Stepwise design of an antibody Fv against a MarR-type protein

The target is an HTH marR-type domain-containing protein from Lactobacillaceae.

Target sequence: MTHHFYETCAYFTAARYMRTVEGLATQTFQPTGMKPAYSYIMLALEDRHPQTVTDLATTLGYDRSSIYRMVQRLEQRGLVRLYPVGKSATVDLLPNSAAFLKTANQCLSAWGQLTDAKLGPDKAAMTRLLTTNNAKLRS

Starting Fv, numbered sequentially along each chain: VH: EVQLVESGGGLVQPGGSLRLSCAASGFTFSDYEMNWVRQAPGKGLEWVSWIFLRGGFKYYADSVKGRFTISRDNAKNSLSLQMNSLRDEDTAVYYCARDLDSSAGHFADVWGQGTTVTVSS VL: DIQMTQSPSSVSASVGDRVTITCRASQGIKNRLAWYQQKPGKAPKFLIYATSNLQSGVPSRFSGSGSGTDFTLTISSLQPEDFATYYCLQSNSGTDTFGGGTKVEIK

Co-folded model of the target and the binder:
Amino acid sequence: MTHHFYETCAYFTAARYMRTVEGLATQTFQPTGMKPAYSYIMLALEDRHPQTVTDLATTLGYDRSSIYRMVQRLEQRGLVRLYPVGKSATVDLLPNSAAFLKTANQCLSAWGQLTDAKLGPDKAAMTRLLTTNNAKLRS
Amino acid sequence: EVQLVESGGGLVQPGGSLRLSCAASGFTFSDYEMNWVRQAPGKGLEWVSWIFLRGGFKYYADSVKGRFTISRDNAKNSLSLQMNSLRDEDTAVYYCARDLDSSAGHFADVWGQGTTVTVSS
Amino acid sequence: DIQMTQSPSSVSASVGDRVTITCRASQGIKNRLAWYQQKPGKAPKFLIYATSNLQSGVPSRFSGSGSGTDFTLTISSLQPEDFATYYCLQSNSGTDTFGGGTKVEIK
Repeated sequence: MTHHFYETCAYFTAARYMRTVEGLATQTFQPTGMKPAYSYIMLALEDRHPQTVTDLATTLGYDRSSIYRMVQRLEQRGLVRLYPVGKSATVDLLPNSAAFLKTANQCLSAWGQLTDAKLGPDKAAMTRLLTTNNAKLRS
Repeated sequence: EVQLVESGGGLVQPGGSLRLSCAASGFTFSDYEMNWVRQAPGKGLEWVSWIFLRGGFKYYADSVKGRFTISRDNAKNSLSLQMNSLRDEDTAVYYCARDLDSSAGHFADVWGQGTTVTVSS
Repeated sequence: DIQMTQSPSSVSASVGDRVTITCRASQGIKNRLAWYQQKPGKAPKFLIYATSNLQSGVPSRFSGSGSGTDFTLTISSLQPEDFATYYCLQSNSGTDTFGGGTKVEIK
């Protein structure tokens, strides 16, 4: 091999890791009936609701249009409500979200256990570095 | 490039009707709330109407309530203003404007070039 | 509706002068105020949002301040391209209101 990017390029190694993680997370969150991203939106709303689409996008690292599409799907399932407060596009939980949130929390716990088992002590260092390095790249 | 292009302006008699259109390009139209703003000749800016990113929620200035209807077609990337029972004071340049959504409020950030409506006998 | 009183209605100034424009709201609007610049025959240009945040590409000689009911746009050193009409806009709730405008003329 004349190239070293397979193990050293920040973009390539992160992208390869994410493709592997996506497959495992999709499996683990399957009891929700939705892709993992929907659970993280609902869990963010569990932490604080109501909140704007812009705030959700910023907190979760999505563009605004991706949040709108996912919120619309969650609304179609009766889990959230999308409405203006004044003119700000706002998302709130509906009472029917309780069963979904229970399942999503169970899936999140199972995901934590799975990644603890597979990554071992390296998991904590990895997630800390991903968080701090993402902040450096955004500054 | 984000662009808004108004059309449908013209000369109309008092009591008449006119439909304005605004074609949007360069952004995902269905993700943004939209405004109409007008400016009478030699006068200041007057906000006219606002519509949510989906139909069903709308605001109007008191001067146009009951006479004007804002609407949007997200499949066609278009905003419309149906103007009925037109009066002399409705003579203006009409601007289509996209909202900047923020936690501190909303503000029209991208404007079209405007289309002129003249209400005259 | 919230009334916006903008003053002065016009100002005549030289290049390099400091220009101050004020808006007063008929009731509290928190920080929910924007400033626009309009040149003859052109659509308004978005300058400042949420009282003091400069829009991308706006020169740093523009600044905004205030809260509640009293707000100020300042041009610290007037340039030839700054002659225009300036409008404040409140957007505290469902309906928006522009100020009457301030025409800035170069002597």

All structures and binding effects here are computed predictions, and none has been measured.

Q: The first step swaps VH Phe57 to Trp and VL Asn92 to Tyr. VH Phe57, in CDR-H2, rests on target Pro84, while VL Asn92, in CDR-L3, has no lasting contact. What do larger side chains do here?

A: They are expected to help, and this design becomes the incumbent, the one to build on and compare against. VH Trp57 covers target Tyr83, Pro84 and Ala89, while VH Phe52 gives up the first two. VL Tyr92 finds no steady partner, so the broader indole ring is the likelier contributor, though neither swap is tested alone.

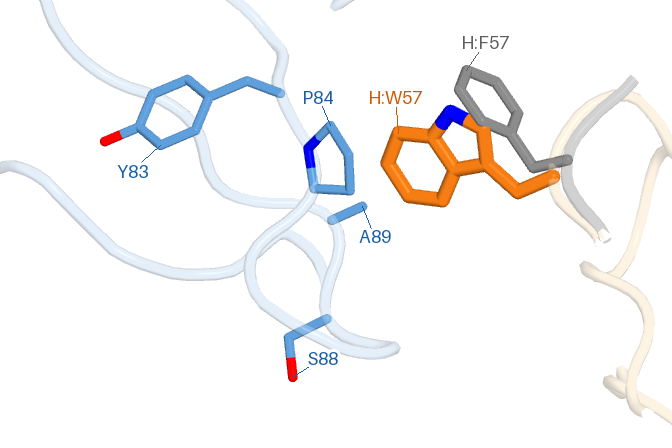
VH Phe57 to Trp beside target Tyr83, Pro84 and Ala89, with the old side chain gray, the new one orange and target residues blue. Here and below, any dashes link polar atoms that lie close in one sampled model; some don't hold up in repeat predictions, and the text doesn't count them.

Q: VH Asn35, in CDR-H1, grazes target Lys87. VH Tyr59, in CDR-H2, lies against target Gly86 and hydrogen-bonds to its backbone. What follows from VH Asn35 to Asp with VH Tyr59 to Phe?

A: The variant is predicted to bind more weakly, so the incumbent stays. No reliable pose emerges. Phe lacks the hydroxyl for that hydrogen bond, but the new charge could also be responsible.

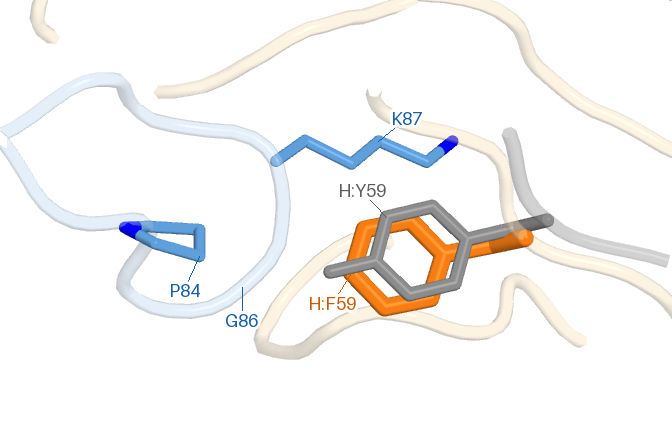
VH Tyr59 to Phe near target Pro84, Gly86 and Lys87.

Q: VH Glu33, in CDR-H1, forms a salt bridge with target Arg64. VH His106, in CDR-H3, leans on target Lys87 and hydrogen-bonds to its backbone. How do VH Glu33 to Asp and VH His106 to Gly fare?

A: They are expected to hurt badly, and the new contacts cannot be read with confidence. Asp keeps the charge whereas Gly removes a whole side chain, which suggests a lost hold on the target's Lys87 loop.

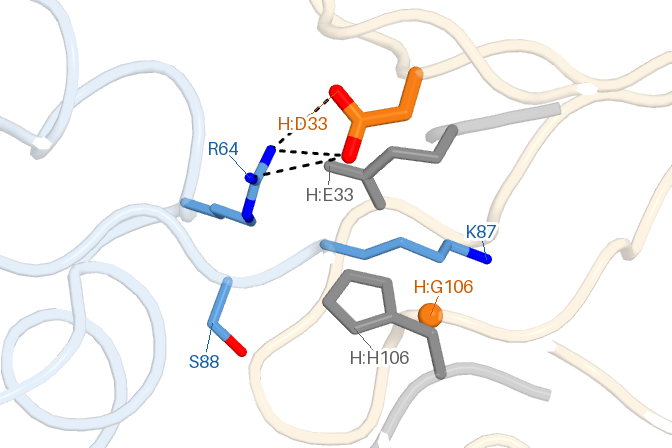
VH His106 to Gly and VH Glu33 to Asp, with target Arg64, Lys87 and Ser88.

Q: What if VH His106 to Gly comes instead with VH Ser103 to Asp, at a CDR-H3 position that only brushes target Thr54 and Asp55?

A: Predicted binding is weaker than the incumbent's, again without a dependable pose. Both setbacks share the loss of histidine, which strengthens the suspicion against that swap.

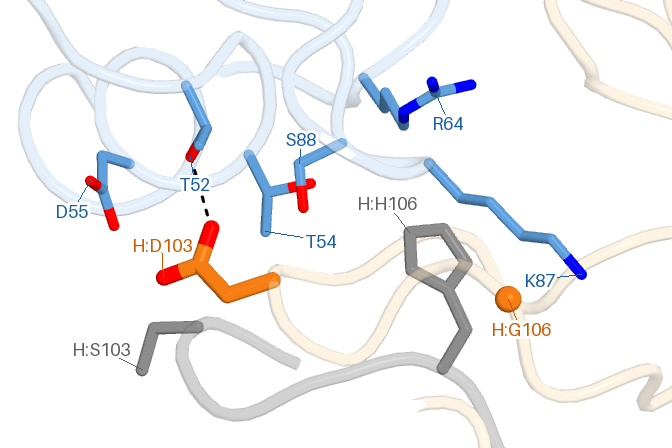
VH Ser103 to Asp and VH His106 to Gly, with target Thr54, Asp55 and Lys87.

Q: Now VH His106 to Gly is paired with VH Trp57 to Phe, shrinking the ring that spans target Tyr83, Pro84 and Ala89. Which way does this go?

A: The pair is expected to hurt. VH Phe57 retains only target Pro84, and VH Gly106 has no stable contact. The binder shifts, gaining a hydrogen bond to target Tyr68 but losing those to target Ser65 and Thr54. Both larger side chains may help to seat it.

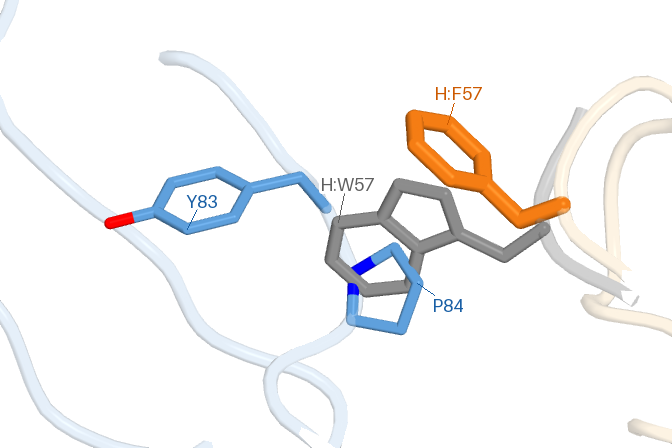
VH Trp57 to Phe beside target Tyr83 and Pro84.

Q: VH Arg54, in CDR-H2, lies on target Tyr68, close to the similarly charged target Arg69. What comes of VH Arg54 to His, together with VH Tyr59 to Thr at the contact with target Gly86?

A: Predicted binding is about the same, and the incumbent is kept. VH His54 only skims target Tyr68, and VH Thr59 touches target Gly86 without the hydrogen bond. In a shifted pose, VH Asp31 and VH Asp99 form salt bridges with target Arg69 and Lys87, respectively. Better charge pairing may offset the lost contacts.

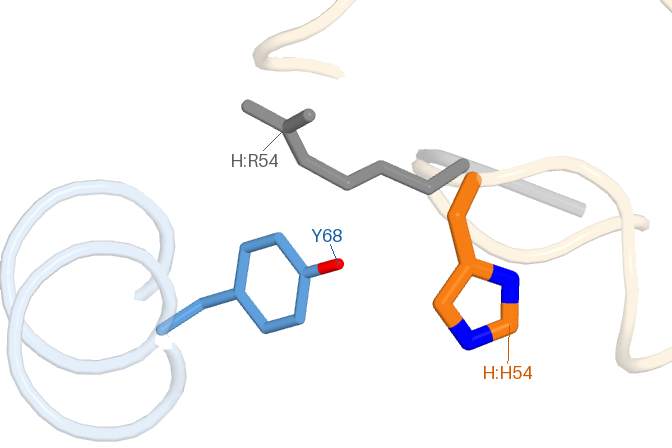
VH Arg54 to His beside target Tyr68.

Q: Consider VH Tyr59 to Leu and VL Ser91 to Tyr. The old tyrosine bonds to the backbone of target Gly86, and the serine, in CDR-L3, lightly touches target Lys87. What is the effect?

A: This design is predicted to bind far more weakly, and its placement is uncertain. Leu cannot supply the hydrogen bond, and a bulky ring at VL position 91 might crowd the same target loop.

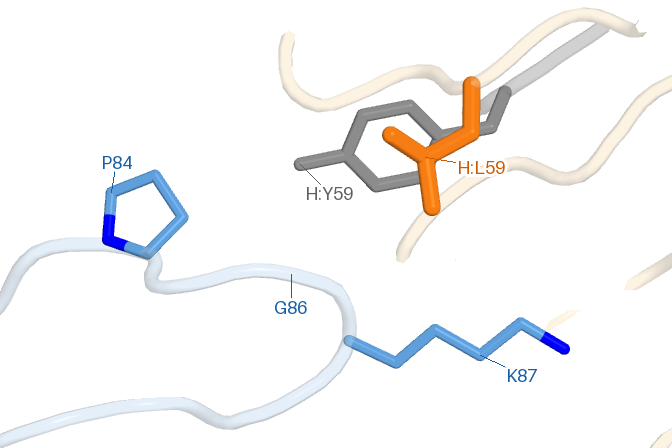
VH Tyr59 to Leu near target Pro84, Gly86 and Lys87.

Q: How about VH Tyr59 to Ser, again opposite target Gly86, with VH Ser103 to Val, at the fringe of target Thr54 and Asp55?

A: A large loss of binding is expected, with no trustworthy structure to explain it. Ser may offer too little surface to the target loop, but Thr was tolerated in other company, so the valine may share the blame.

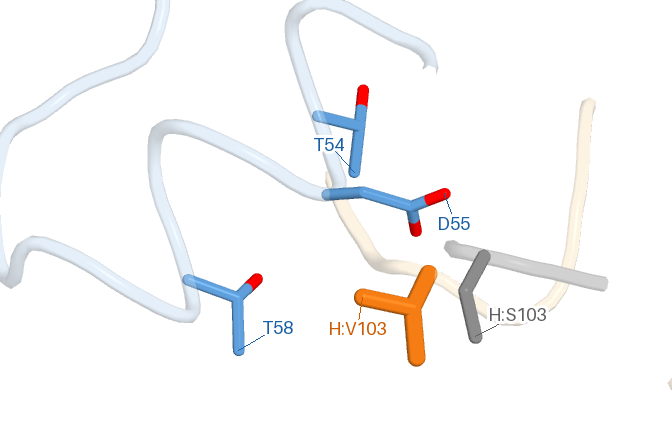
VH Ser103 to Val, laid onto the incumbent's pose near target Thr54, Asp55 and Thr58.

Q: VH Phe52, in CDR-H2, sits against target Tyr68 and Ala89, and VH His106 holds target Lys87. What do VH Phe52 to Asp and VH His106 to Ala bring?

A: They are expected to hurt greatly, leaving the pose unresolved. Removing both rings probably costs packing, and a carboxylate is expensive to bury against largely nonpolar neighbours.

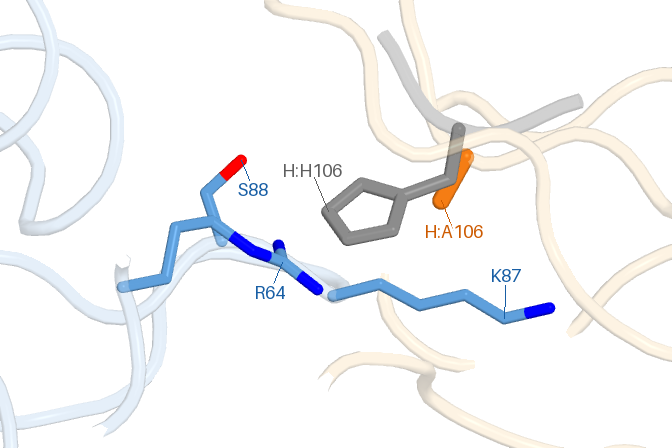
VH His106 to Ala, with target Arg64, Lys87 and Ser88.

Q: VH Ser102, in CDR-H3, just reaches target Thr54, while VL Asp96, in CDR-L3, forms a salt bridge with target Lys87. VH Ser102 to Asp and VL Asp96 to Asn move a negative charge between them. Does its location matter?

A: Apparently so, since predicted binding is much weaker. No pose is convincing, but neutral Asn cannot keep the salt bridge, and an acid elsewhere may be no substitute.

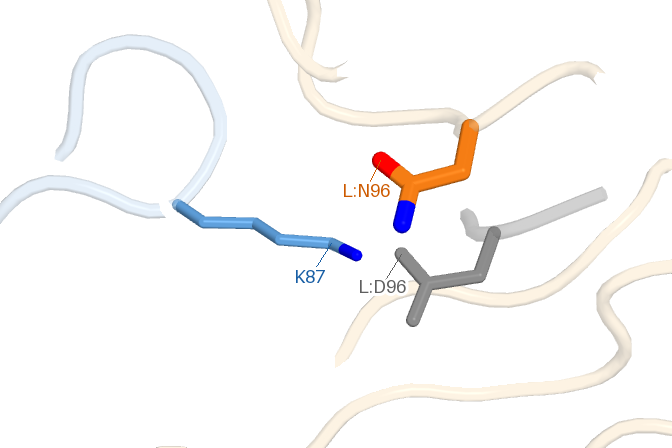
VL Asp96 to Asn beside target Lys87.

Q: VH Arg54 to Gly removes the side chain lying on target Tyr68 near target Arg69. VL Gly94 to Ser adds one in CDR-L3, at the edge of target Gly86 and Lys87. What is the balance?

A: The design is predicted to bind more tightly and becomes the incumbent. Both new residues make only glancing contact, but VH Leu53 now meets target Ser65 and VL Ser91 hydrogen-bonds to target Lys87. Relief of repulsion between the arginines is a plausible reason, although the swaps are not separated.

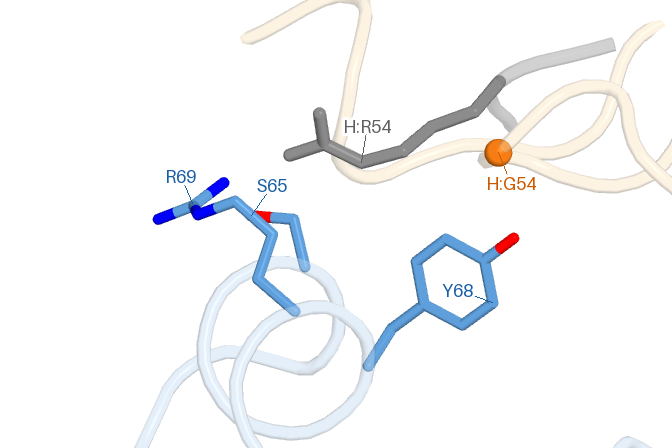
VH Arg54 to Gly near target Ser65, Tyr68 and Arg69.

Q: VH Leu53, in CDR-H2, nestles against the target's helical Arg64, Ser65 and Tyr68, and VL Ser91 has its bond to target Lys87. What happens with VH Leu53 to Val and VL Ser91 to Glu?

A: Much weaker binding is predicted, and the geometry is unsettled. Val may fall short of the helix, while Glu, despite its complementary charge, may be too large for the serine's place.

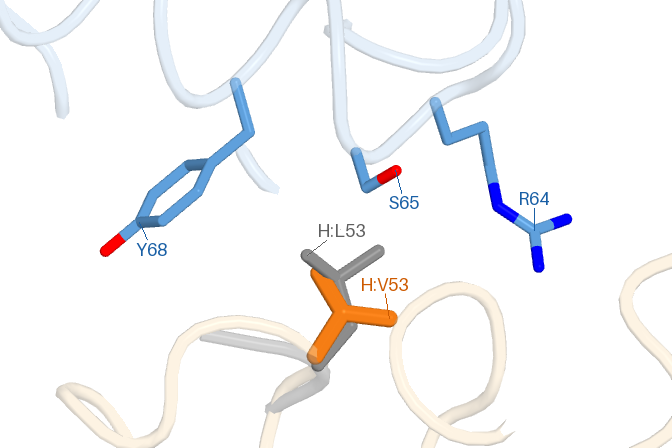
VH Leu53 to Val, laid onto the incumbent's pose beside target Arg64, Ser65 and Tyr68.

Q: In this incumbent, VH Glu33 hardly reaches target Arg64, and VH Phe52 still meets target Tyr68 and Ala89. What about VH Glu33 to Asp with VH Phe52 to Tyr?

A: Little change is expected, and neither swap is kept. VH Asp33 forms a salt bridge with target Arg64, and VH Tyr52 preserves the ring's contacts. However, VH Trp57 leaves target Leu82 and Tyr83 and VL Ser91 loses its hydrogen bond, perhaps cancelling the gain.

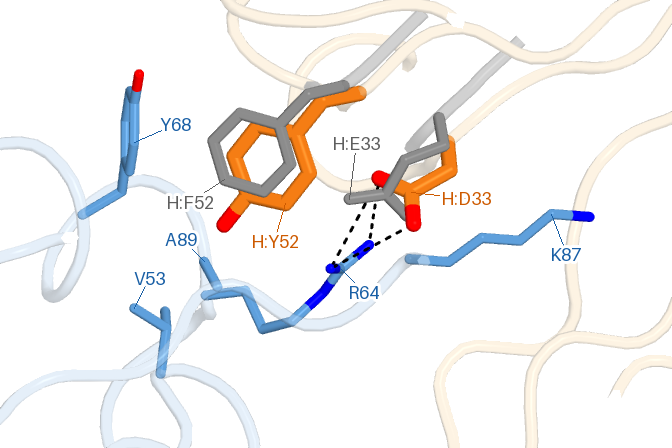
VH Phe52 to Tyr and VH Glu33 to Asp, with target Arg64, Tyr68 and Ala89.

Q: VH Ser30, in CDR-H1, brushes target Ser65. VH Tyr59 bonds to target Gly86 and also rests on target Lys87. Where do VH Ser30 to Phe and VH Tyr59 to Lys lead?

A: They are expected to hurt severely. VH Phe30 gains packing against target Ser65, Tyr68 and Arg69, but VH Lys59 scarcely meets target Gly86, VH Leu53 leaves target Tyr68, and VL Ser91 loses its bond. The added helix contact seemingly cannot repay a looser grip on the loop and a positive charge near target Lys87.

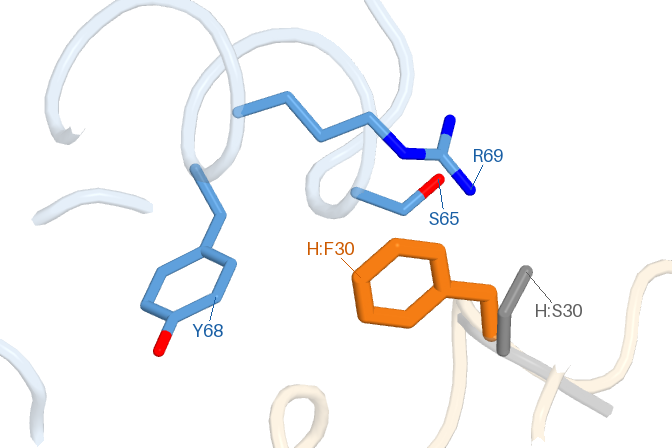
VH Ser30 to Phe beside target Ser65, Tyr68 and Arg69.

Q: VH Trp50, in CDR-H2, lies against target Lys87, which VL Ser93, in CDR-L3, only grazes. How does the design respond to VH Trp50 to Glu and VL Ser93 to Arg?

A: It is predicted to bind far more weakly and has no well-defined pose. The lysine's long carbon chain may need an aromatic surface more than another acid, and the new arginine could repel its charged tip.

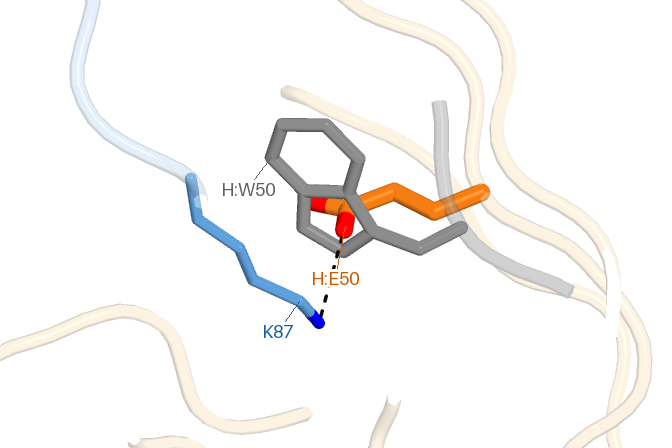
VH Trp50 to Glu beside target Lys87.

Q: In CDR-H3, VH Asp99 lightly touches target Lys87, while VH Asp101 hydrogen-bonds to target Thr54 and lies against target Arg64 in a salt bridge. What do VH Asp99 to Lys and VH Asp101 to Ser do?

A: Predicted binding falls sharply. The new contacts are uncertain, but removing two acids and adding a base probably suits this positively charged patch poorly.

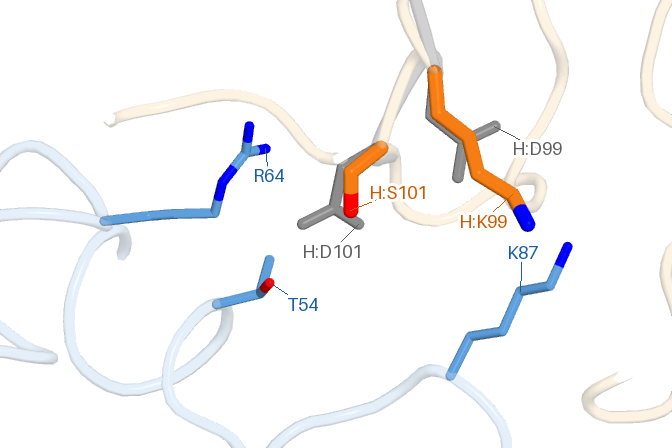
VH Asp101 to Ser and VH Asp99 to Lys, laid onto the incumbent's pose near target Thr54, Arg64 and Lys87.

Q: VH Glu33 has only a faint contact with target Arg64, and VH Ser102 now has no steady partner. What results from VH Glu33 to Asp with VH Ser102 to Asp?

A: The pair is expected to help, and both swaps are kept. VH Asp33 forms a salt bridge with target Arg64, while VH Asp101 loses its own and settles against target Thr54. VH Asp102 hydrogen-bonds to target Thr52, Thr54 and Ser88, whose hydroxyls probably suit a carboxylate. Each swap appeared earlier in a losing pair, so those losses may have come from their partners or from the different incumbent.

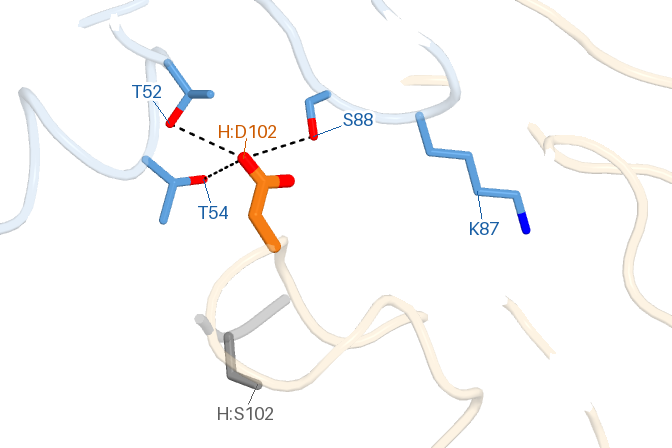
VH Ser102 to Asp among target Thr52, Thr54, Lys87 and Ser88.

This incumbent is the best design overall and is predicted to bind far more tightly than the start, with moderate confidence in its modelled interface. It carries VH Glu33 to Asp, Arg54 to Gly, Phe57 to Trp and Ser102 to Asp, plus VL Asn92 to Tyr and Gly94 to Ser.

Final sequence: VH: EVQLVESGGGLVQPGGSLRLSCAASGFTFSDYDMNWVRQAPGKGLEWVSWIFLGGGWKYYADSVKGRFTISRDNAKNSLSLQMNSLRDEDTAVYYCARDLDDSAGHFADVWGQGTTVTVSS VL: DIQMTQSPSSVSASVGDRVTITCRASQGIKNRLAWYQQKPGKAPKFLIYATSNLQSGVPSRFSGSGSGTDFTLTISSLQPEDFATYYCLQSYSSTDTFGGGTKVEIK

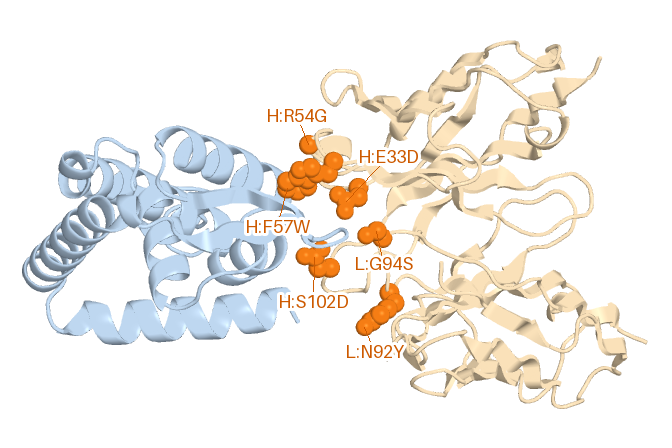
The final complex, with the target pale blue, the binder pale orange and side chains that differ from the start as orange spheres.

The predictions favor well-placed acids: VH Asp33 at target Arg64, VH Asp101 alongside, VH Asp102 among target Thr52, Thr54 and Ser88, and VL Asp96 at target Lys87. They also favor rings around the target's Gly86 and Lys87 loop, supplied by VH Trp50, Tyr59 and His106. A broad aromatic at VH 57 covers the target's strands, while an aromatic at VH 52 and Leu at VH 53 meet target Tyr68.

Because the swaps came in pairs, advice on any single position is an inference. With that caution, the predictions favor small residues at VH 54 and VL 91, and they argue against adding positive charge near target Arg64, Arg69 or Lys87, stripping the ring from VH 106, or trading the packing aromatics for charged side chains.